# Fitting an antibody to a mixed surface on a DUF4176 protein

Oily and charged side chains ask opposite things of a binder. The first gain from being covered, while the second pay for losing water unless they find a polar partner. This site on a DUF4176 domain-containing protein from Eubacteriales has both, with leucines, isoleucines and a phenylalanine beside loops rich in polar and charged groups.

Target: MRKYLPIGTVVLLKNGDKPIMIFGKNQICVKNNEIFDYVACLFPEGNISSDFNIFFNEDDIEKIIFRGLET

Starting antibody Fv: VH: EVQLQQSGPELVKPGASVKMSCKASGYTFTDYNMNWVKQSHGKSLEWIGRIDPEDGETFYNQKFKGKATLTVDKSSRTAHMELRSLTSADSALYFCVRTGKPLPFAMRYWGQGTTVTVSS VL: DILLTQSPAILSVSPGERVSFSCRASQSVYRLLHWYQQRTNGSPRLVIKYAYQLASGIPSRFSGSGSGTDFTLSINSVESEDIADYYCQQVFSKAWTFGGGTKLEIK

Co-folded model of the target and the binder:
């Protein structure tokens, strides 16, 4: 069983300069039907527009800034 | 070290086209978008558009659709911009600018600019 | 397109003074606004990203504030090397736009 980072985790991506917050796991990107490990929104702005929903994989993460609550 | 080296100045006649280049080094060319920015006399800045070198996908500022065409050559790590049907309004300094993916990244790495002069 | 209005067009200050640059957006851009410095004959240089974050290599005398429609870039003690034009840029809309710029002069 694959383990994912918790919802609410804030990361910085490789090649990126803006923190993003994970709000979904194992996501289908509707634009290309590709499955990604995560979907995130901008941090601290939140999910202000679906245009800023970022789909990415574990390997795209440069740094974990804040790890969300584990349950 | 990230570097964007742009082609030299261009002196062209009205109605002609010009194609300028931006050679990238110091990073994986296909990992970042390449943008172009126009700076007119009087110093105003305008974003022209961007290209993803991975697949050649472009997104243009509506003002520049039909004026500018963005392309890349992956093998030489070079981005190109062609401006068509030149007029004196196209005389400007043009920058290439690398940004991350996805949006909305800041414009951290700029080329030195290419001057285009359209003379009658 | 989102219009960014920078005021004043020219700021003239003495060395060591505090200076503030204004950028006003025609609609909310949240904090998706960047500031650039451009010295004479130079390329634009990123100073502040996302309204308030200092870019790498920029001196701590620079700061940014604001959100929504009203934004400020400040230099708390101006030095001669700060003579430049300063531009804001919004990256909220799909068509990114710049302000008209503010020129900083030392009197």
């Amino acid at each position: 069983m694959r383990k994912y980072l918790p919802i609410g985790t804030v990361v910085l991506l490789k090649n990126g300069d803006k923190p993003i917050m994970i709000f979904g796991k194992n996501q289908i990107c509707v634009k290309n039907n590709e499955i990604f490990d995560y979907v995130a929104c901008l941090f601290p702005e939140g999910n202000i527009s679906s245009d800023f929903n970022i789909f990415f994989n574990e390997d795209d993460i440069e740094k974990i800034i804040f790890r969300g609550l584990e349950t | 070290e990230v570097q964007l080296q742009q082609s030299g100045p261009e002196l062209v006649k009205p109605g002609a086209s010009v194609k300028m280049s931006c050679k990238a080094s110091g990073y994986t060319f296909t990992d970042y978008n390449m943008n172009w920015v126009k700076q007119s006399h009087g110093k105003s800045l305008e974003w022209i558009g961007r290209i993803d070198p991975e697949d050649g996908e472009t997104f243009y500022n509506q003002k520049f659709k039909g004026k500018a065409t963005l392309t890349v050559d992956k093998s030489s790590r070079t981005a190109h911009m062609e401006l068509r049907s030149l007029t004196s309004a196209d005389s400007a300094l043009y920058f290439c600018v690398r940004t991350g993916k996805p949006l909305p990244f800041a414009m951290r790495y700029w080329g030195q600019g290419t001057t285009v002069t359209v003379s009658s | 397109d989102i219009l960014l209005t920078q005021s004043p067009a020219i700021l003239s200050v003495s060395p060591g003074e505090r200076v503030s640059f204004s950028c006003r957006a025609s609609q909310s851009v949240y904090r998706l606004l960047h500031w650039y410095q451009q010295r004479t004959n130079g390329s634009p240089r990123l100073v502040i990203k996302y309204a308030y974050q200092l870019a790498s290599g920029i001196p701590s005398r620079f700061s940014g504030s604001g959100s929504g429609t009203d934004f400020t870039l400040s230099i708390n003690s101006v030095e001669s090397e700060d003579i430049a034009d300063y531009y804001c840029q919004q990256v909220f809309s799909k068509a990114w736009t710049f302000g008209g710029g503010t020129k900083l002069e030392i009197k």

Every structure and outcome here reflects a computer model's reading of the interface, not an experiment. Heavy-chain residues carry H:, light-chain residues L:, and target residues no prefix. Numbering runs sequentially along each chain. Each variant is built on and compared with the incumbent, the best design so far.

## The heavy-chain loops and N15

The first variant combines H:Y32→M, H:P102→E, H:F105→K and L:K94→N, and the modelled interface deteriorates. Methionine still lies against N15 but loses the tyrosine's hydrogen bond. Glutamate only grazes L13 and I54, where proline rested on I54, and lysine gives up the phenylalanine's hold on G16 and D17. L:N94 loses a faint contact with D51. Any of these losses could contribute.

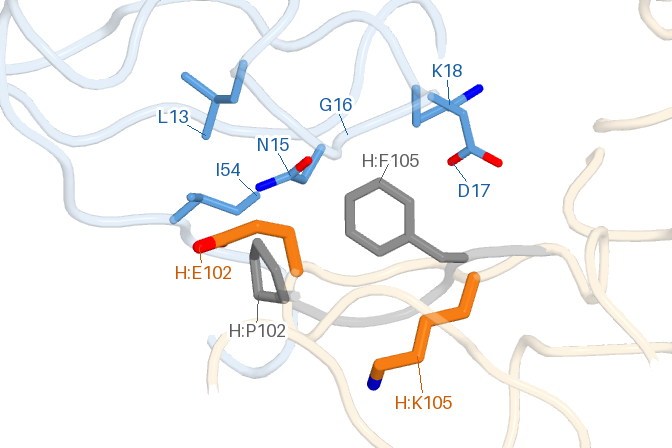
H:F105→K and H:P102→E near L13, D17 and I54, with old side chains gray, new ones orange and target residues blue. These views use one predicted model apiece and draw its polar contacts as dashes; the text counts only contacts that most of the models share.

Together, H:Y32→N, H:P102→L, H:A106→Y and L:L32→I are disfavored by the calculation. No reliable pose emerges, so the new contacts are unknown. The set disturbs both the hydrogen bond donor or acceptor at N15 and the leucine covering L42 and F52, while adding bulk near D17.

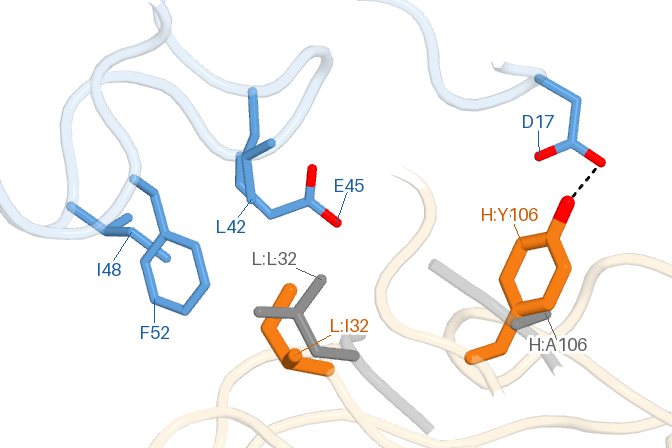
L:L32→I and H:A106→Y with D17, L42 and F52.

Pairing H:D31→N with H:Y32→D is predicted to be severely damaging, and the antibody cannot be placed with confidence. H:D31 only brushed N15, whereas H:Y32 both covered it and hydrogen-bonded to it. A short aspartate plausibly lacks the ring's reach, although the two substitutions are not separated.

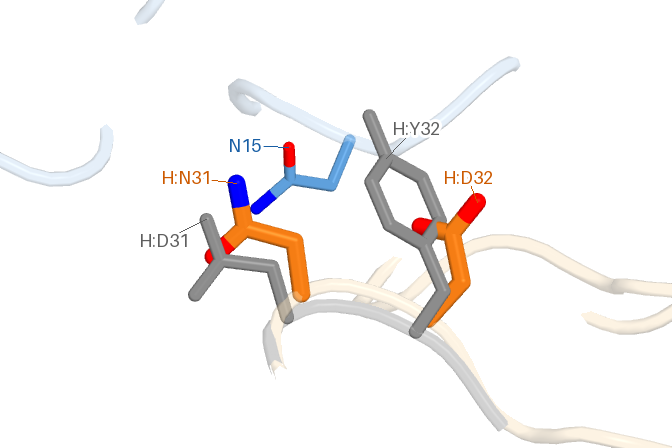
H:Y32→D and H:D31→N beside N15, laid onto the incumbent's pose.

## The light chain and the central pocket

L:Y52→F, on its own, is predicted to destabilize the complex sharply, leaving no dependable pose. Only a hydroxyl is removed, from a residue that scarcely reaches P44. The contacts do not explain so large an effect.

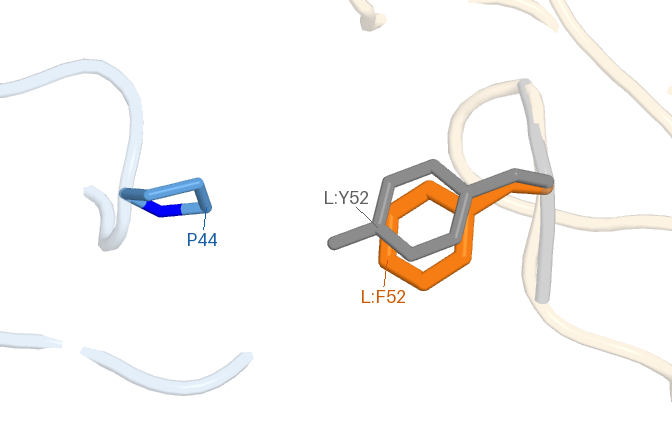
L:Y52→F near P44, superimposed on the incumbent's pose.

With H:P104→Y, L:Y30→M, L:Y50→S and L:Y52→F, the modelled interface deteriorates greatly and its geometry becomes uncertain. In the incumbent, H:P104 sits on L42 and F52, L:Y30 on I48, and L:Y50 across D17 and K18, with a hydrogen bond to D17. All are altered, but L:Y52→F was already costly alone, so the others cannot be judged.

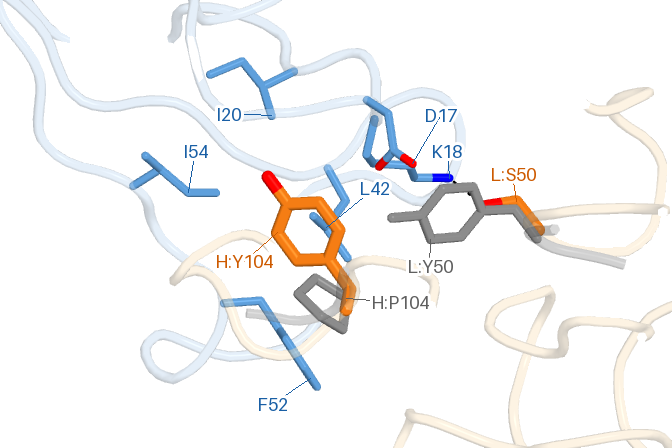
H:P104→Y and L:Y50→S with D17, K18, L42 and F52.

The set H:K101→R, H:P104→G, L:Y30→W and L:Y50→M is computed to be highly unfavorable. Again there is no trustworthy pose. Glycine removes the proline ring from L42 and F52 and may loosen CDR-H3, while methionine offers D17 and K18 no flat aromatic face. Tryptophan also adds bulk at I48, so blame cannot be assigned.

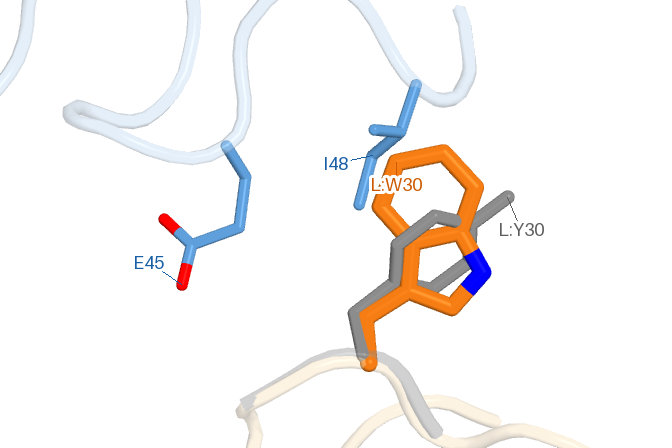
L:Y30→W beside E45 and I48, overlaid on the incumbent's pose.

H:T58→I, L:V91→P, L:F92→L and L:W96→S are predicted to be tolerated, with little net change. Leucine takes over the phenylalanine's contact with F52, L:P91 skims it as valine did, and H:58 and L:96 make no lasting contact either way. L:L32 leaves L42 and F52 and joins L:Y30 against E45, while H:L103 picks up F52. Neighbors seem able to share the job of covering F52. The incumbent stays.

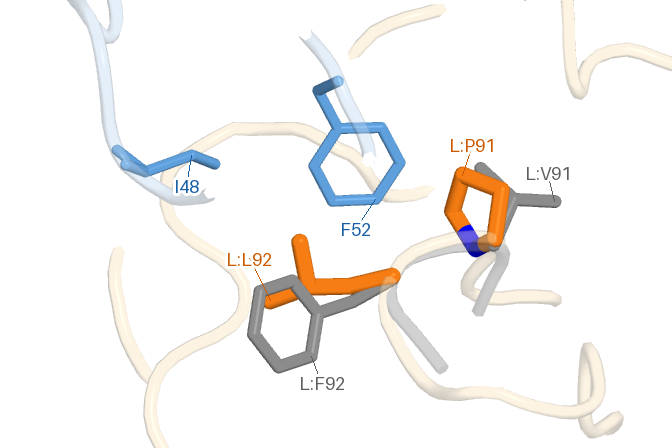
L:F92→L and L:V91→P next to I48 and F52.

The calculation strongly disfavors H:P102→G with L:L32→V and settles on no clear pose. Both substitutions remove carbon from hydrophobic contacts, proline's with I54 and leucine's with L42 and F52. Thinner coverage of this patch is a likely cause, perhaps compounded by glycine's flexibility.

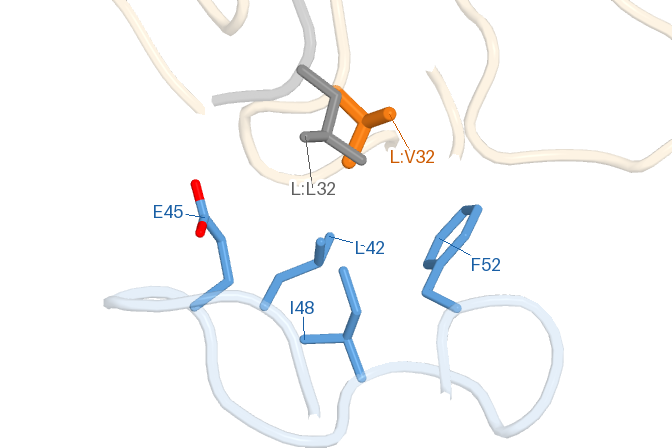
L:L32→V facing L42, I48 and F52.

L:Y30→E with L:Y52→W leaves the modelled interface about as good as before, and neither is kept. Glutamate only brushes E45 and I48, tryptophan has no stable partner, and L:F92 slips off F52. These losses do not explain the neutral result, but they suggest that neither tyrosine is indispensable.

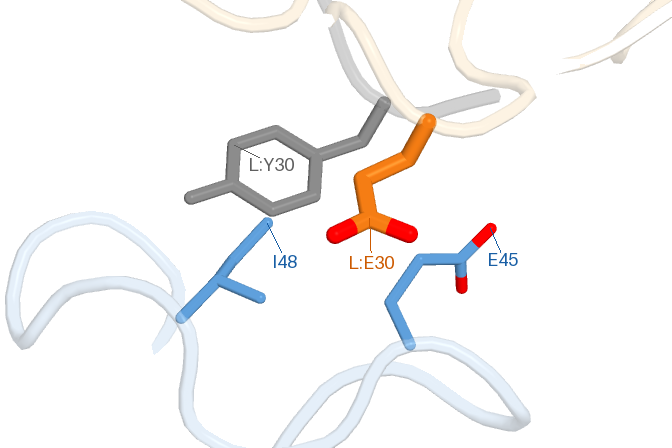
L:Y30→E near E45 and I48.

Combining H:P102→D, H:P104→A, H:F105→I and L:K94→R is predicted to be very damaging, with no credible placement of the antibody. Aspartate brings a charge to the position that covered I54, alanine offers L42 and F52 less surface, and the ring over G16 and D17 disappears. Losing both prolines may also reshape the loop.

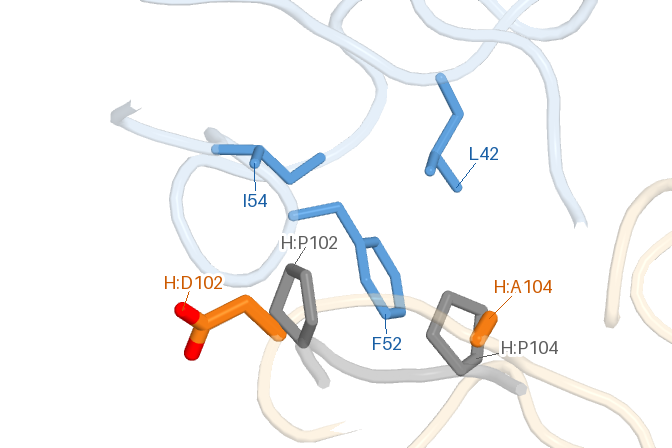
H:P102→D and H:P104→A with L42, F52 and I54, mapped onto the incumbent's pose.

## The rim around D17 and I48

The single substitution H:F105→Y is predicted to stabilize the complex, and it becomes part of the incumbent. The ring keeps G16 and D17 and now reaches K18. Nearby, H:L103 settles onto L42 and I54 as H:P104 releases L42. A hydroxyl plausibly suits this polar loop, but no new hydrogen bond appears, so the gain may come from repacking.

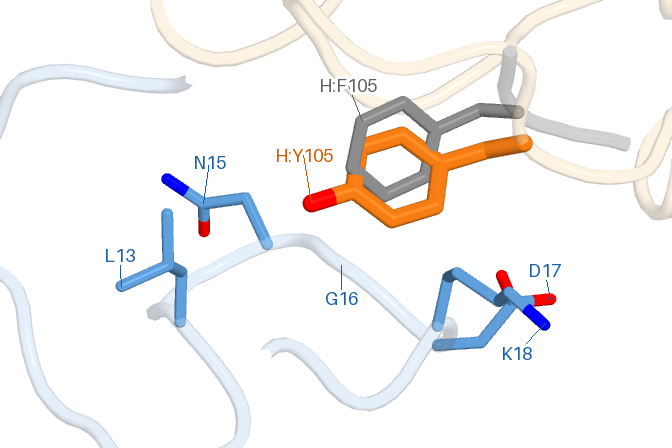
H:F105→Y along N15, G16, D17 and K18.

H:A106→I is computed to be strongly unfavorable, and the pose is no longer well defined. Alanine made only glancing contact with D17. A branched side chain may not fit with CDR-H3 and its neighbors arranged as they are in this incumbent.

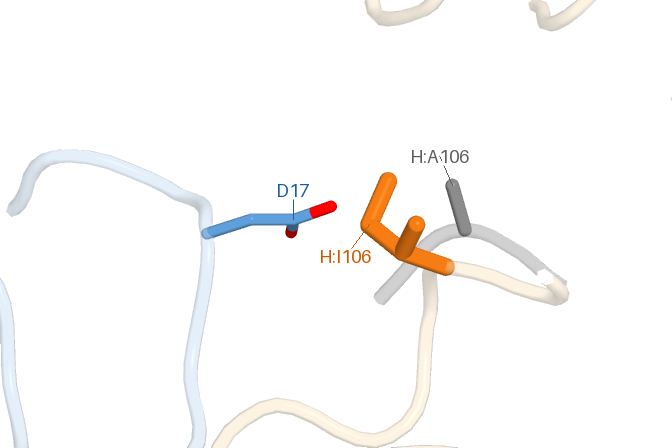
H:A106→I beside D17, placed on the incumbent's pose.

After L:Y30→L, the modelled interface deteriorates markedly and no convincing pose remains. Tyrosine rested on I48, which leucine might seem to suit. Since glutamate was tolerated here in another combination, simple loss of the ring is an incomplete explanation.

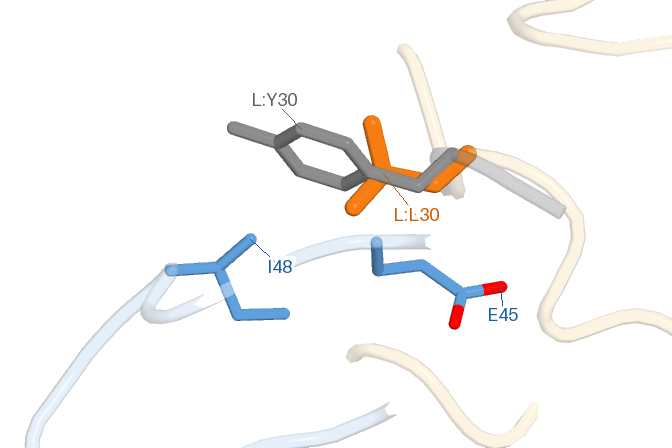
L:Y30→L with E45 and I48.

H:A106→I together with L:Y50→F is heavily disfavored by the calculation, again without a reliable pose. Phenylalanine cannot make the tyrosine's hydrogen bond to D17. The isoleucine was already damaging alone, so this shows only that removing the hydroxyl does not rescue it.

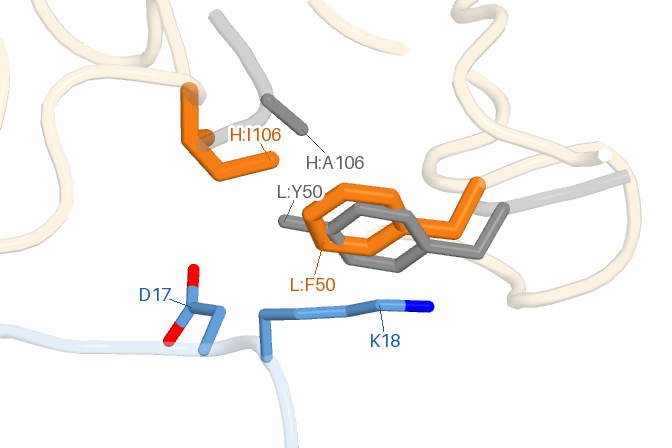
L:Y50→F and H:A106→I near D17 and K18.

## CDR-H3 and its light-chain neighbors

H:G100→S with L:Y50→F is predicted to destabilize the complex substantially. Serine hydrogen-bonds to the backbone of N15, which glycine hardly touched. Phenylalanine stays on D17 and K18 but loses the hydrogen bond, the pose shifts, and H:P104 comes off F52. The new polar contact apparently cannot offset these losses.

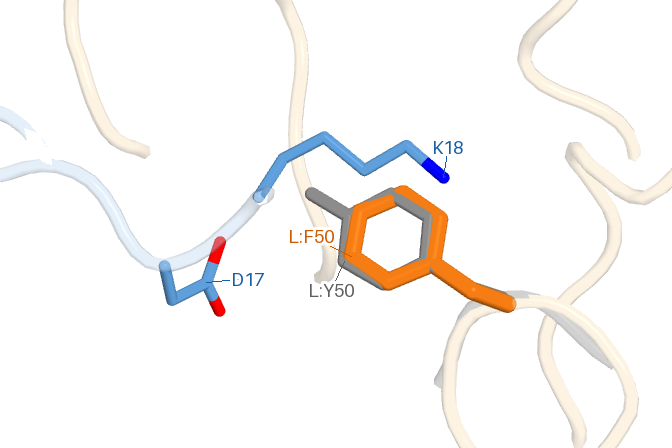
L:Y50→F against D17 and K18.

When H:G100→S and L:Y50→F are joined by H:P102→I and H:L103→P, the modelled interface improves, and all four pass into the incumbent. Serine again bonds to the N15 backbone, and L:F50 again covers D17 and K18. H:I102 spans L13 as well as I54, while H:P103 lies on F52 and I54, where leucine met K18, L42 and I54. H:P104 takes up K18 and L42, and H:A106 closes on D17 as H:Y105 withdraws from G16, D17 and K18.

Only H:102 and H:103 distinguish this variant from the previous one, so that pair accounts for the reversal. Moving the proline along by one position probably recasts the loop to cover the hydrophobic strands more fully.

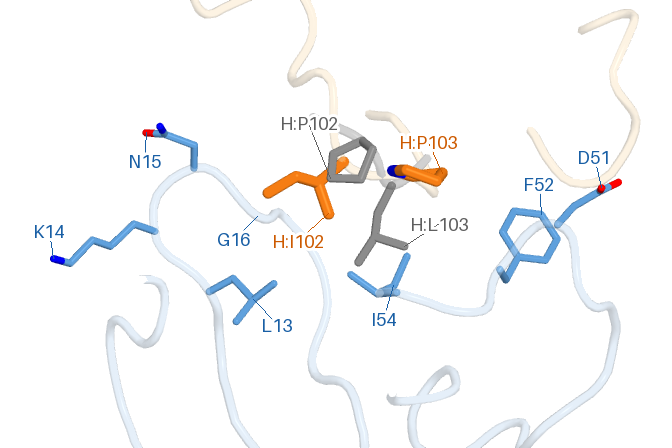
H:L103→P and H:P102→I with L13, F52 and I54.

H:A106→I with L:W96→Y is predicted to be advantageous, and both are carried forward. Isoleucine keeps the alanine's contact with D17, and L:96 still has no steady target contact. L:K94 now packs against D51 and forms a salt bridge with it, and L:Y30 gains E45. In exchange, H:P103 leaves I54 and L:K49 loses its salt bridge to D17. The rebuilt loop or the smaller ring at L:96 may make room for an isoleucine that was damaging earlier, but neither substitution can claim the gain alone.

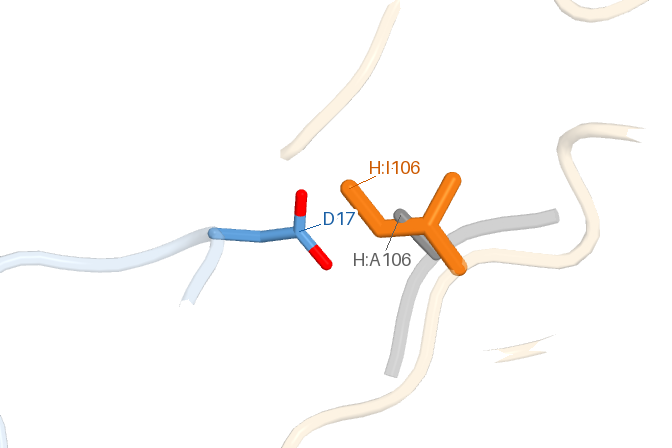
H:A106→I against D17.

L:F92→Y makes essentially no difference to the modelled interface and is not retained. Either ring lies on I48 and F52, and the added hydroxyl shows no new interaction with these nonpolar side chains.

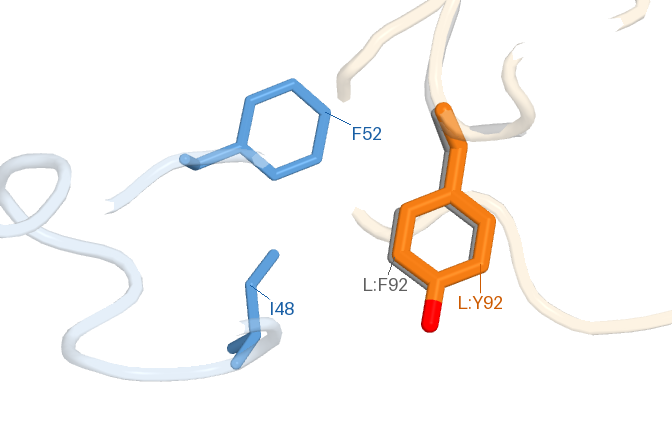
L:F92→Y over I48 and F52.

## The assembled interface

The best design carries H:G100→S, H:P102→I, H:L103→P, H:F105→Y, H:A106→I, L:Y50→F and L:W96→Y. It is computed to be far more favorable than the start, with a confidently predicted interface.

Final design: VH: EVQLQQSGPELVKPGASVKMSCKASGYTFTDYNMNWVKQSHGKSLEWIGRIDPEDGETFYNQKFKGKATLTVDKSSRTAHMELRSLTSADSALYFCVRTSKIPPYIMRYWGQGTTVTVSS VL: DILLTQSPAILSVSPGERVSFSCRASQSVYRLLHWYQQRTNGSPRLVIKFAYQLASGIPSRFSGSGSGTDFTLSINSVESEDIADYYCQQVFSKAYTFGGGTKLEIK

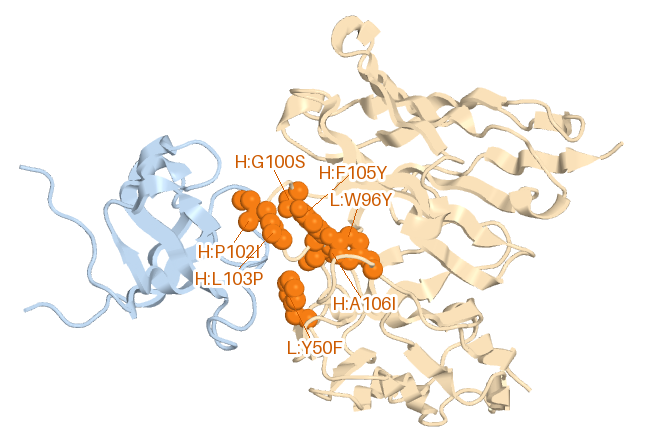
The whole final complex, with the target pale blue, the antibody pale orange and side chains that differ from the start as orange spheres.

The predictions favor close nonpolar coverage of L13, L42, F52 and I54. Isoleucine at H:102, prolines at H:103 and H:104, and leucine at L:32 supply it. L:92 adds a hydrophobic side chain against F52, and phenylalanine and tyrosine serve about equally there.

Around that core, they favor tyrosine at H:32 to hydrogen-bond with N15, tyrosine at L:30 over E45 and I48, and lysine at L:94 to pair with D51. D17 and K18 take an aromatic ring at L:50, with H:I106 alongside D17. Phenylalanine at L:50 and isoleucine at H:106 are favored only in designs with the rebuilt CDR-H3, so they should not be transplanted alone.

The calculations argue against acidic residues or glycine at H:102, and against replacing H:Y32, H:P104 or L:L32, although that evidence comes from combined substitutions. L:Y30→L and L:Y52→F are each disfavored in isolation. Above all, the predictions favor keeping the hydrophobic patch covered, even at the cost of a hydrogen bond on the rim.